# Reshaping a nanobody against an antirestriction protein

The target is a bacterial antirestriction protein.

Target sequence: MSCRHGTTRCRSLCDYGGLSMQYVNTCPVLNVEECDRLSFMPYLFGTDFMLAELQVYALAKKWMPGYEGGFWHFIRLPEGGGYMMPDCGRVHLVSSENWFDRTVSADAAGIILTSLAINRRLAAHHDSSNPALTRLYMLRDAQLWNHITFHPECSAIYAALD

Starting nanobody, numbered sequentially rather than by an antibody scheme: QVQLVESGGGLVQAGGSLRLSCAASGRSLSNFIMGWFRQAPGKERESVAAIRWNGGTIHYADSVKGRFTISRDNSKNTVYLQMNSLKPEDTAVYYCAAKEELLTPERRNGFYWGQGTQVTVSS

Modelled complex:
């Protein structure tokens, strides 16, 4: 199940340039390779994937002082699901709603912003006629939270999402 | 820079059909995903269908499967939404959107929206 081959030819290129080995205990997360980026987003967010991506960028604009866009990595979790991660060094995140004001890794920032996006997209579909999408977002939320519990920056992530 | 112009909306009775068009201009769409979205009054915008410019259909919303068909004509830089067996709940402003799919670094997001076209389905 975990670490199973999906697109063998592309994985070797990402192993050299990605962040796939930085914090995993038993199986690395995978930085999604160029040839798989188009399929990853529908896999992650279903039919809502374009709006979900836009939601992540809107949250980045809100939480990251000085954010002007940029490249985002797509990260696949070994147990299913994933998240988006900005291509930058450490990230200053600020929210007045819960008094969060900390600098975290780009990986932690990506997890925080993706979790917020999932929750907002799930709420947006509360009265929707698409129960399959609601179930998908509930699954993606659970998968991401399982990953958060073992993350080296879990206390900062918990504080941001509180 | 991509400009998107929707057309083909209007008033139609339940059970009827409409064909929406989205004409794109400004640059080549060869590495884009195109999508149709809709927003009913007081509701959140939702995805209806998506297609790769140089590939096949990506998805349809469950509420429209079997009734709507997304297609494209690359020679005219146009994406279509054929809507059959229309229902009053299909009433909405329909938006065309384009998203660049390349892995190249970008300082801004490559999402482009049309202005929308009204579809009203009367009972």
């Amino acid at each position: 199940m975990s670490c199973r081959h999906g697109t063998t030819r592309c994985r070797s290129l990402c192993d050299y340039g990605g962040l796939s080995m930085q914090y995993v205990n038993t199986c690395p997360v995978l930085n999604v390779e160029e040839c798989d980026r188009l399929s990853f987003m529908p896999y992650l967010f279903g039919t809502d994937f374009m709006l979900a991506e836009l939601q992540v960028y809107a949250l980045a604009k809100k939480w990251m002082p000085g954010y002007e866009g940029g490249f985002w990595h797509f990260i696949r979790l070994p147990e299913g699901g994933g998240y988006m991660m900005p291509d930058c060094g450490r990230v200053h995140l600020v929210s007045s709603e819960n008094w969060f004001d900390r600098t975290v890794s780009a990986d932690a920032a990506g997890i925080i912003l993706t979790s917020l996006a999932i929750n907002r997209r799930l709420a947006a579909h509360h009265d929707s006629s698409n129960p399959a999408l609601t179930r998908l977002y509930m699954l993606r939320d659970a998968q991401l939270w399982n990953h958060i519990t073992f993350h080296p920056e879990c206390s900062a992530i918990y504080a941001a999402l509180d | 820079q991509v400009q998107l112009v929707e057309s083909g909306g209007g008033l139609v009775q339940a059970g009827g059909s409409l064909r929406l068009s989205c004409a794109a201009s400004g640059r080549s769409l060869s590495n884009f995903i195109m999508g149709w979205f809709r927003q009913a009054p007081g509701k959140e915008r939702e995805s209806v269908a998506a297609i790769r410019w140089n590939g096949g259909t990506i998805h349809y919303a469950d509420s429209v499967k079997g009734r709507f068909t997304i297609s494209r004509d690359n020679s005219k830089n146009t994406v279509y939404l054929q809507m059959n067996s229309l229902k009053p709940e299909d009433t909405a402003v329909y938006y065309c959107a384009a998203k660049e799919e390349l892995l190249t670094p970008e300082r801004r997001n490559g999402f482009y929206w049309g202005q929308g076209t009204q579809v009203t389905v009367s009972s």

All structures and binding outcomes here are predictions, and none has been measured.

## CDR2 and the middle of CDR3

The first mutant is R52S+L102D+P105D. In the starting binder, Arg52 in CDR2 rests against target Leu38, while Leu102 and Pro105 in CDR3 have no steady partner. If these swaps were made, binding would probably be severely compromised. The mutant has no reliable docked position, so contacts cannot separate the loss of the arginine from the arrival of two acids.

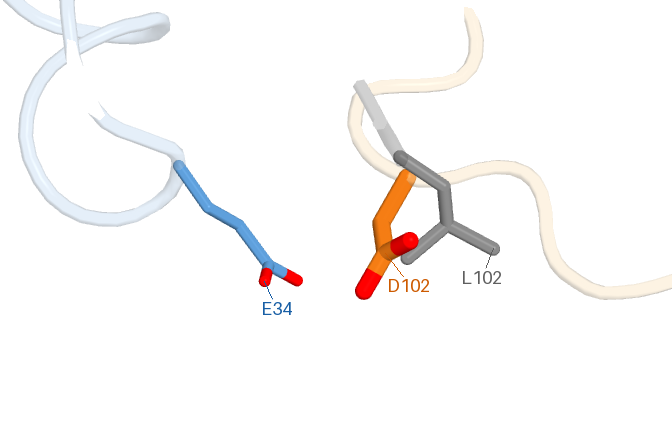
L102D near target Glu34, overlaid on the earlier pose, with the old side chain gray, the new one orange and target residues blue. Dashes in these pictures mark polar contacts in a single prediction; the discussion ignores those that don't recur across predictions.

Next is T104L+R108D. Binder Thr104 makes no lasting contact, and Arg108 only grazes the target loop of Glu68, Gly69 and Gly70. This mutant is predicted to bind far less strongly than the running best, still the starting design. Its placement is uncertain. An acid near target Glu68 could be repelled, though the new leucine may also matter.

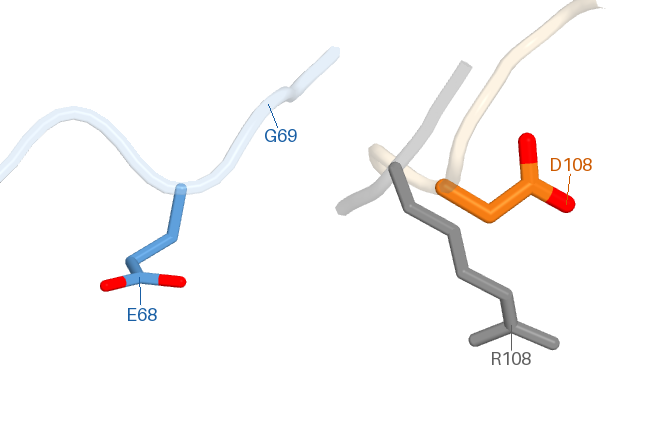
R108D overlaid on the earlier pose, beside target Glu68 and Gly69.

M34R+L103A+E106T trims binder Leu103, which leans on target Phe71, and replaces the unengaged Met34 and Glu106. It is worth a look because predicted binding hardly moves, leaving the running best in place. The pose shifts, however. Binder Ala103 forms a backbone hydrogen bond with target Ser155 and sits against Tyr158 and Ala159, while binder Arg34 brushes target Trp99. These new contacts may offset the lost one.

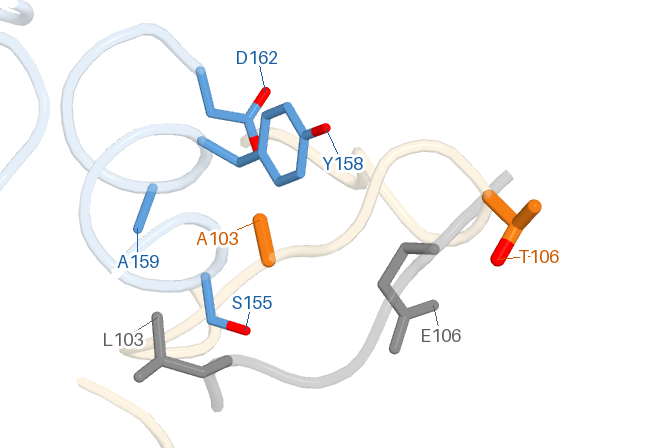
L103A+E106T near target Ser155, Tyr158 and Ala159, with the old binder overlaid on the new pose.

T104P+N109Y puts a proline at the binder's uninvolved Thr104 and enlarges Asn109, which lies against target Tyr57. Here is the call: predicted binding is sharply down. No convincing complex emerges. Tyrosine may be too bulky for the site, or proline may restrict the loop's shape.

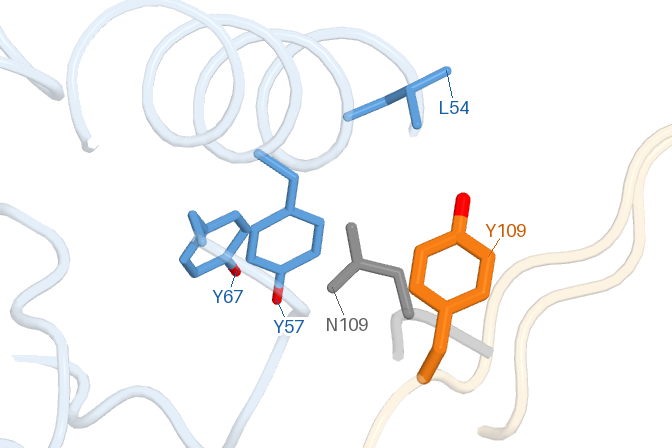
N109Y among target Leu54, Tyr57 and Tyr67.

F32Y+R52S+N54D again shortens binder Arg52, the partner of target Leu38, this time alongside Phe32 and Asn54, which lack steady contacts. With these swaps, binding would probably suffer badly. The mutant cannot be placed with confidence. R52S is a suspect because the first mutant shares it, but it has not been tried alone.

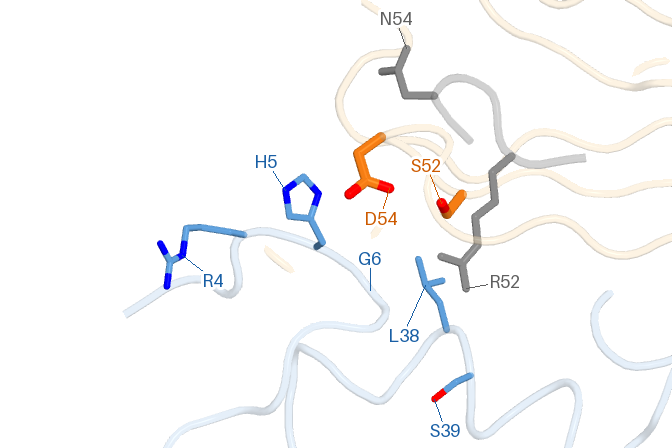
R52S+N54D with target Arg4, His5, Gly6, Leu38 and Ser39.

## Binder position 59 and the loop near target Phe71

In G56A+H59T+P105D, only one replaced residue is engaged: binder His59 lies against target Thr47 and Phe49 and hydrogen bonds to the Thr47 backbone. The mutant is predicted to bind more strongly than the running best and takes its place, so all three swaps carry forward.

The pose shifts, binder Thr59 only skims the histidine's partners, and Ala56 and Asp105 find no steady contact. These contacts do not explain the gain. P105D, also present in the first mutant, is evidently acceptable in this company.

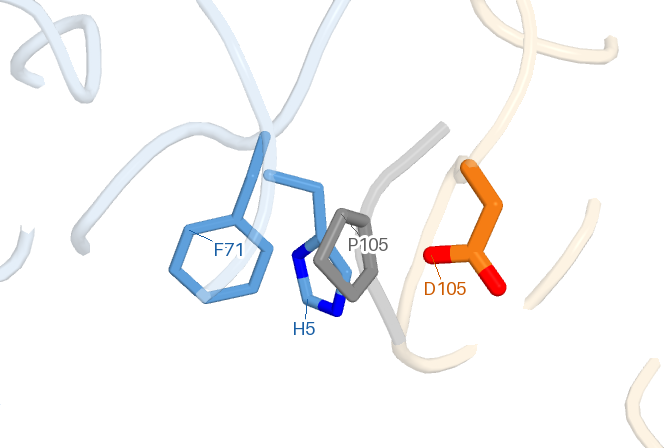
P105D near target His5 and Phe71.

On this new background comes R52S+L102D+L103A. Binder Arg52 still rests on target Leu38, binder Leu102 lightly touches target Glu34, Arg37 and Phe71, and binder Leu103 has no stable partner. The combination deserves a look because it greatly impairs predicted binding. Ser52 keeps just a trace of the Leu38 contact, Asp102 grazes Phe71, and Ala103 stays unengaged. Serine may be too short to replace arginine's packing, although the CDR3 swaps could contribute.

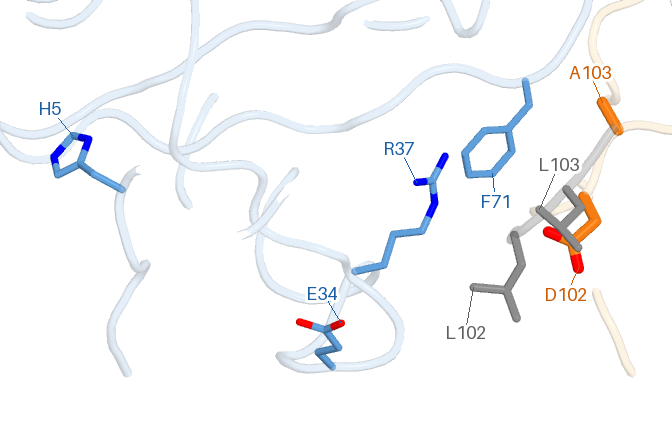
L102D+L103A with target His5, Glu34, Arg37 and Phe71.

L103R+D105T changes binder Leu103 and Asp105, neither of which holds on to the target. The call is that predicted binding is far down. The pose shifts, and both new side chains merely brush target Phe71. Adding a base and removing an acid makes CDR3 more positive, which may suit the neighborhood of target Arg37 poorly.

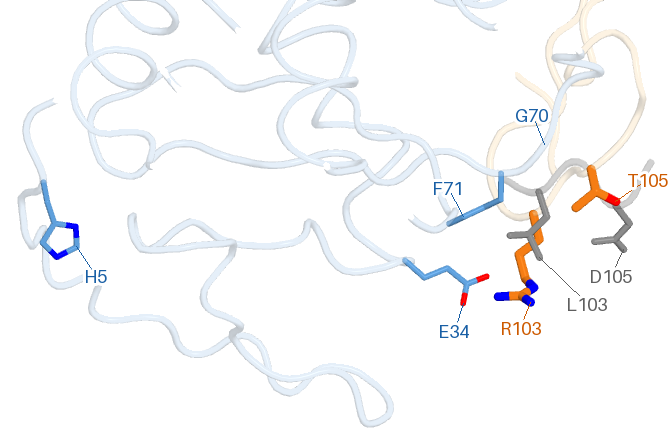
L103R+D105T with target His5, Glu34, Gly70 and Phe71.

## Around target Arg37

F32Y+L102D+E106D replaces binder Leu102, loosely in touch with target Glu34, Arg37 and Phe71, along with the binder's unengaged Phe32 and Glu106. If these swaps were made, binding would probably improve, and this mutant becomes the running best.

Binder Asp102 now makes a backbone hydrogen bond to target Arg37, and binder Thr104 settles against target Phe71. Tyr32 and Asp106 have no regular partners. A better seated CDR3 is a plausible reason, but no single swap can claim the credit, and L102D has also appeared in two poor mutants, both with R52S.

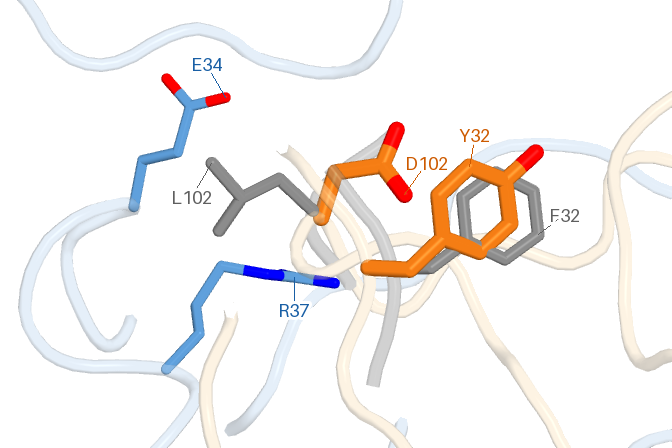
F32Y+L102D with target Glu34 and Arg37.

T59H+L103A alters two residues that are engaged in the new running best. Binder Thr59 sits against target Pro42 and Phe49, while binder Leu103 contacts target Arg37 and Phe74 and makes a backbone hydrogen bond to Arg37. The mutant is expected to bind less strongly than the running best. The restored His59 meets target Thr47 and Phe49, but Ala103 only skims target Arg37 and Phe71. Losing the leucine's hold could explain the drop, though the histidine may share responsibility.

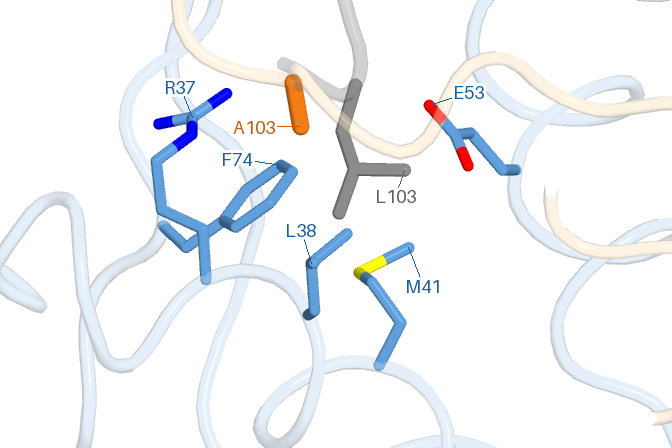
L103A with target Arg37, Leu38, Met41, Glu53 and Phe74.

N54D+E100D adds a charge at binder Asn54 and shortens Glu100 by one carbon. Neither residue has a steady target contact. The pair is worth a look because it improves predicted binding, and both swaps join the running best.

The aspartates also stay unengaged, and the changes appear elsewhere. Binder Glu101 gains a salt bridge with target Arg37, and binder Ile33 regains contact with target Phe49. Against that, binder Lys99 comes near the like-charged Arg37, Arg52 loosens from target Leu38, and Thr59 leaves target Pro42 and Phe49. The benefit seems indirect, perhaps through loop shape.

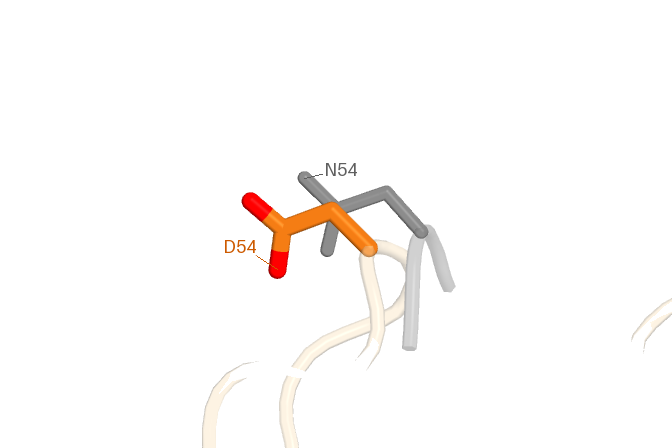
N54D, with no target residue close enough to draw.

## The patch at target Leu38 and Phe49

R52E+T59G+K99P touches three contacts. Binder Arg52 grazes target Leu38, Thr59 rests on target Thr47, and Lys99 forms a salt bridge with target Glu53 while lying near target Arg37. Here the call is that predicted binding is down. The binder adopts a different pose, with Glu52 against target Leu51, Gly59 faintly touching target Leu51 and Leu54, and Pro99 on target Thr47 and Met50. The missing salt bridge may matter, as may the backbone effects of glycine and proline.

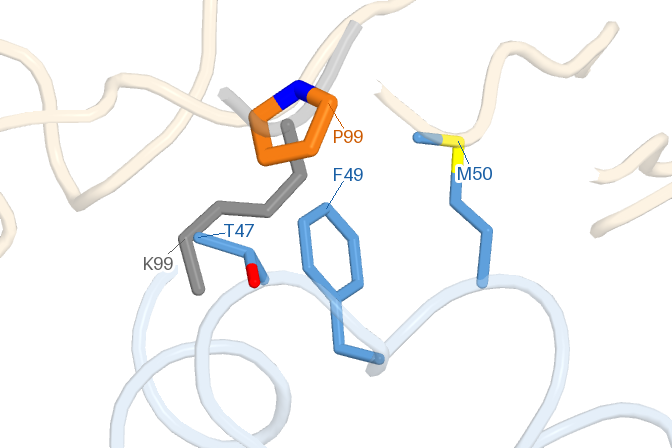
K99P near target Thr47, Phe49 and Met50, with the old binder overlaid on the new pose.

I33T+A50T changes two binder residues that meet target Phe49, with Ile33 also reaching target Leu38. Were these swaps made, binding would probably be compromised. Both threonines still contact Phe49, but Thr33 falls short of Leu38, which binder Arg52 picks up. Binder Ile58 loses target Pro42 and Phe49, and binder Thr59 loses target Thr47. The polar hydroxyls and altered shapes likely fit this greasy patch less well.

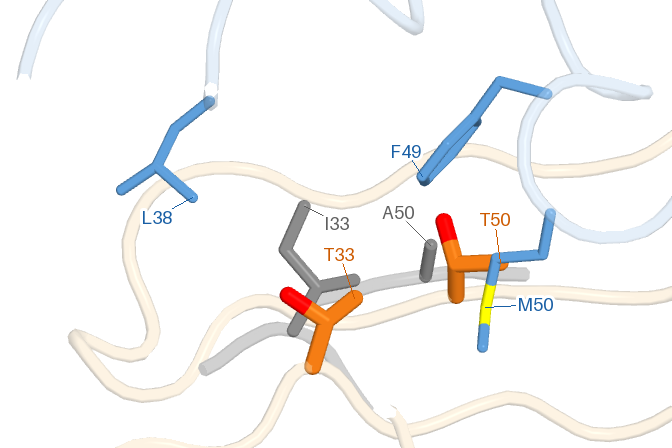
I33T+A50T beside target Leu38, Phe49 and Met50.

## CDR3 and CDR1 against the target helices

In T59K+E101L+N109Y, binder Thr59 starts out against target Thr47. Binder Glu101 pairs with target Arg37, touches Leu38 and lies near the like-charged Glu53. Binder Asn109 rests on target Tyr57 and hydrogen bonds to Tyr67 and the Gly70 backbone. The mutant is predicted to bind far less strongly than the running best, and it has no dependable pose. Leucine cannot keep the salt bridge, and tyrosine probably cannot reproduce asparagine's compact hydrogen bonding, consistent with the earlier N109Y mutant.

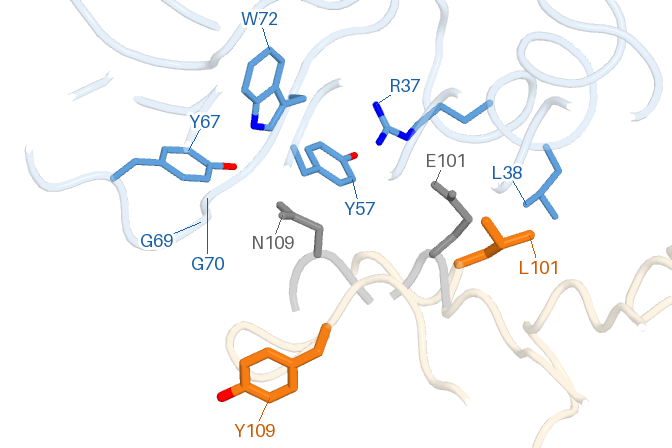
E101L+N109Y overlaid on the earlier pose, with target Arg37, Leu38, Tyr57, Tyr67 and Gly70.

N31R+T104G+F111R replaces binder Phe111, whose ring lies across target Met50, Glu53, Leu54 and Tyr57. Binder Asn31 only brushes target Leu38, as Thr104 does target Gly70 and Phe71. The mutant merits a look because it severely impairs predicted binding. No trustworthy pose is found. Putting a charge in place of a well-packed aromatic ring is the likeliest cause, though it is not isolated here.

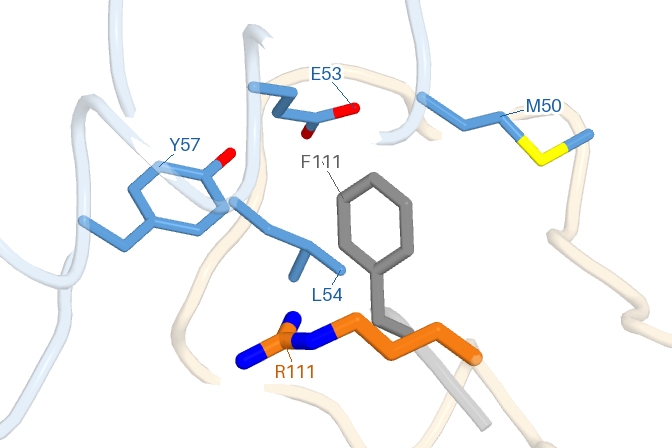
F111R against target Met50, Glu53, Leu54 and Tyr57.

N31D+I33E puts two acids into the binder's CDR1, where Asn31 skims target Leu38 and Ile33 nestles against target Leu38 and Phe49. The call: predicted binding is steeply down. The docking is unresolved, but burying a carboxylate against these nonpolar residues should be costly. That would fit the smaller loss in the mutant carrying the uncharged Thr33.

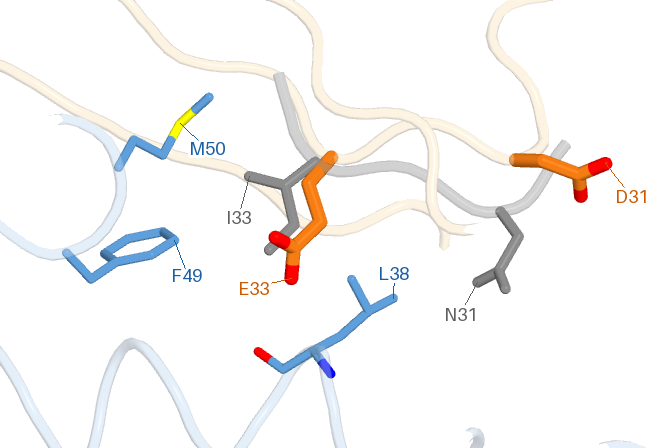
N31D+I33E overlaid on the earlier pose, near target Leu38, Phe49 and Met50.

K99R+D106L keeps the positive charge of binder Lys99, which pairs with target Glu53 near target Arg37. It also replaces binder Asp106, which lightly touches target Glu68, Gly69 and Gly70. If both swaps were made, binding would probably be much weaker. No clear binding position remains. The larger arginine may crowd Arg37, or leucine may unsettle a polar stretch of CDR3.

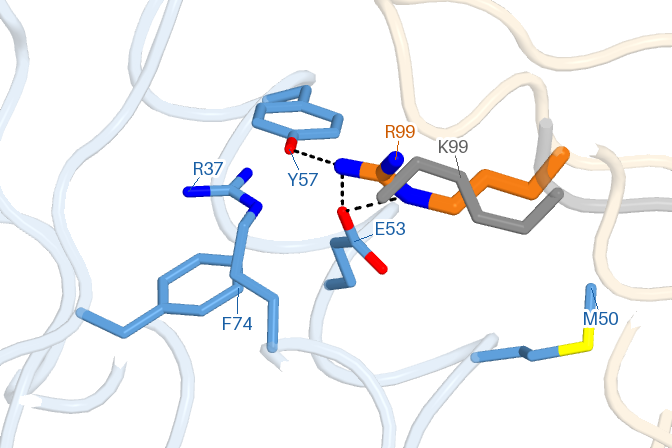
K99R among target Arg37, Met50, Glu53, Tyr57 and Phe74.

## The whole interface

The best design overall is the one reached with N54D+E100D. Relative to the start it carries F32Y+N54D+G56A+H59T+E100D+L102D+P105D+E106D, and it is predicted to bind far better, with a confidently modelled interface.

Final sequence: QVQLVESGGGLVQAGGSLRLSCAASGRSLSNYIMGWFRQAPGKERESVAAIRWDGATITYADSVKGRFTISRDNSKNTVYLQMNSLKPEDTAVYYCAAKDEDLTDDRRNGFYWGQGTQVTVSS

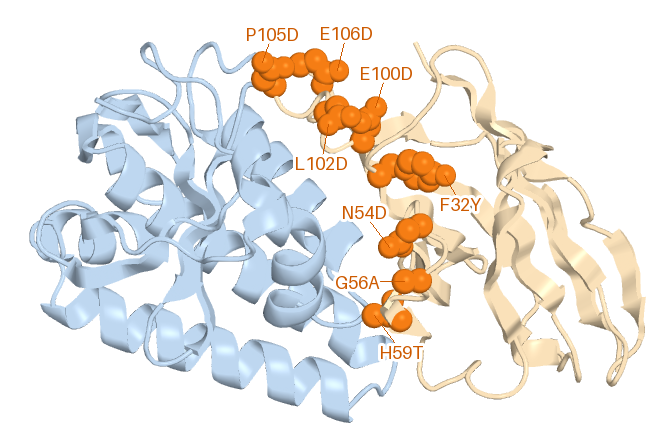
The final complex, with the target pale blue, the binder pale orange and side chains that differ from the start as orange spheres.

The predictions favor a nonpolar core that was largely present from the start. Binder Ile33, Ala50 and Ile58 surround target Phe49, while binder Phe111 and the framework residues Phe37 and Trp113 cover target Met50, Leu51, Leu54 and Tyr57. Aliphatic side chains appear to suit the first patch, and aromatic rings the second.

Around that core, the predictions favor specific polar partners: binder Lys99 for target Glu53, Glu101 for target Arg37, and a compact Asn109 for target Tyr67 and Gly70. Binder Ser47 and Thr59 meet target Thr47. Binder Arg52 is worth keeping despite its light final contact, since every mutant replacing it has weaker predicted binding.

The predicted gains come mostly from positions outside the main contacts, often through swaps to aspartate, so the surrounding loops look like the place to tune. The changes to avoid are polar or charged residues at binder positions 33 and 111, tyrosine at 109, replacements for Lys99 or Glu101, and a more positive CDR3. Because every mutant combines swaps, each of these preferences is an inference from the pattern as a whole.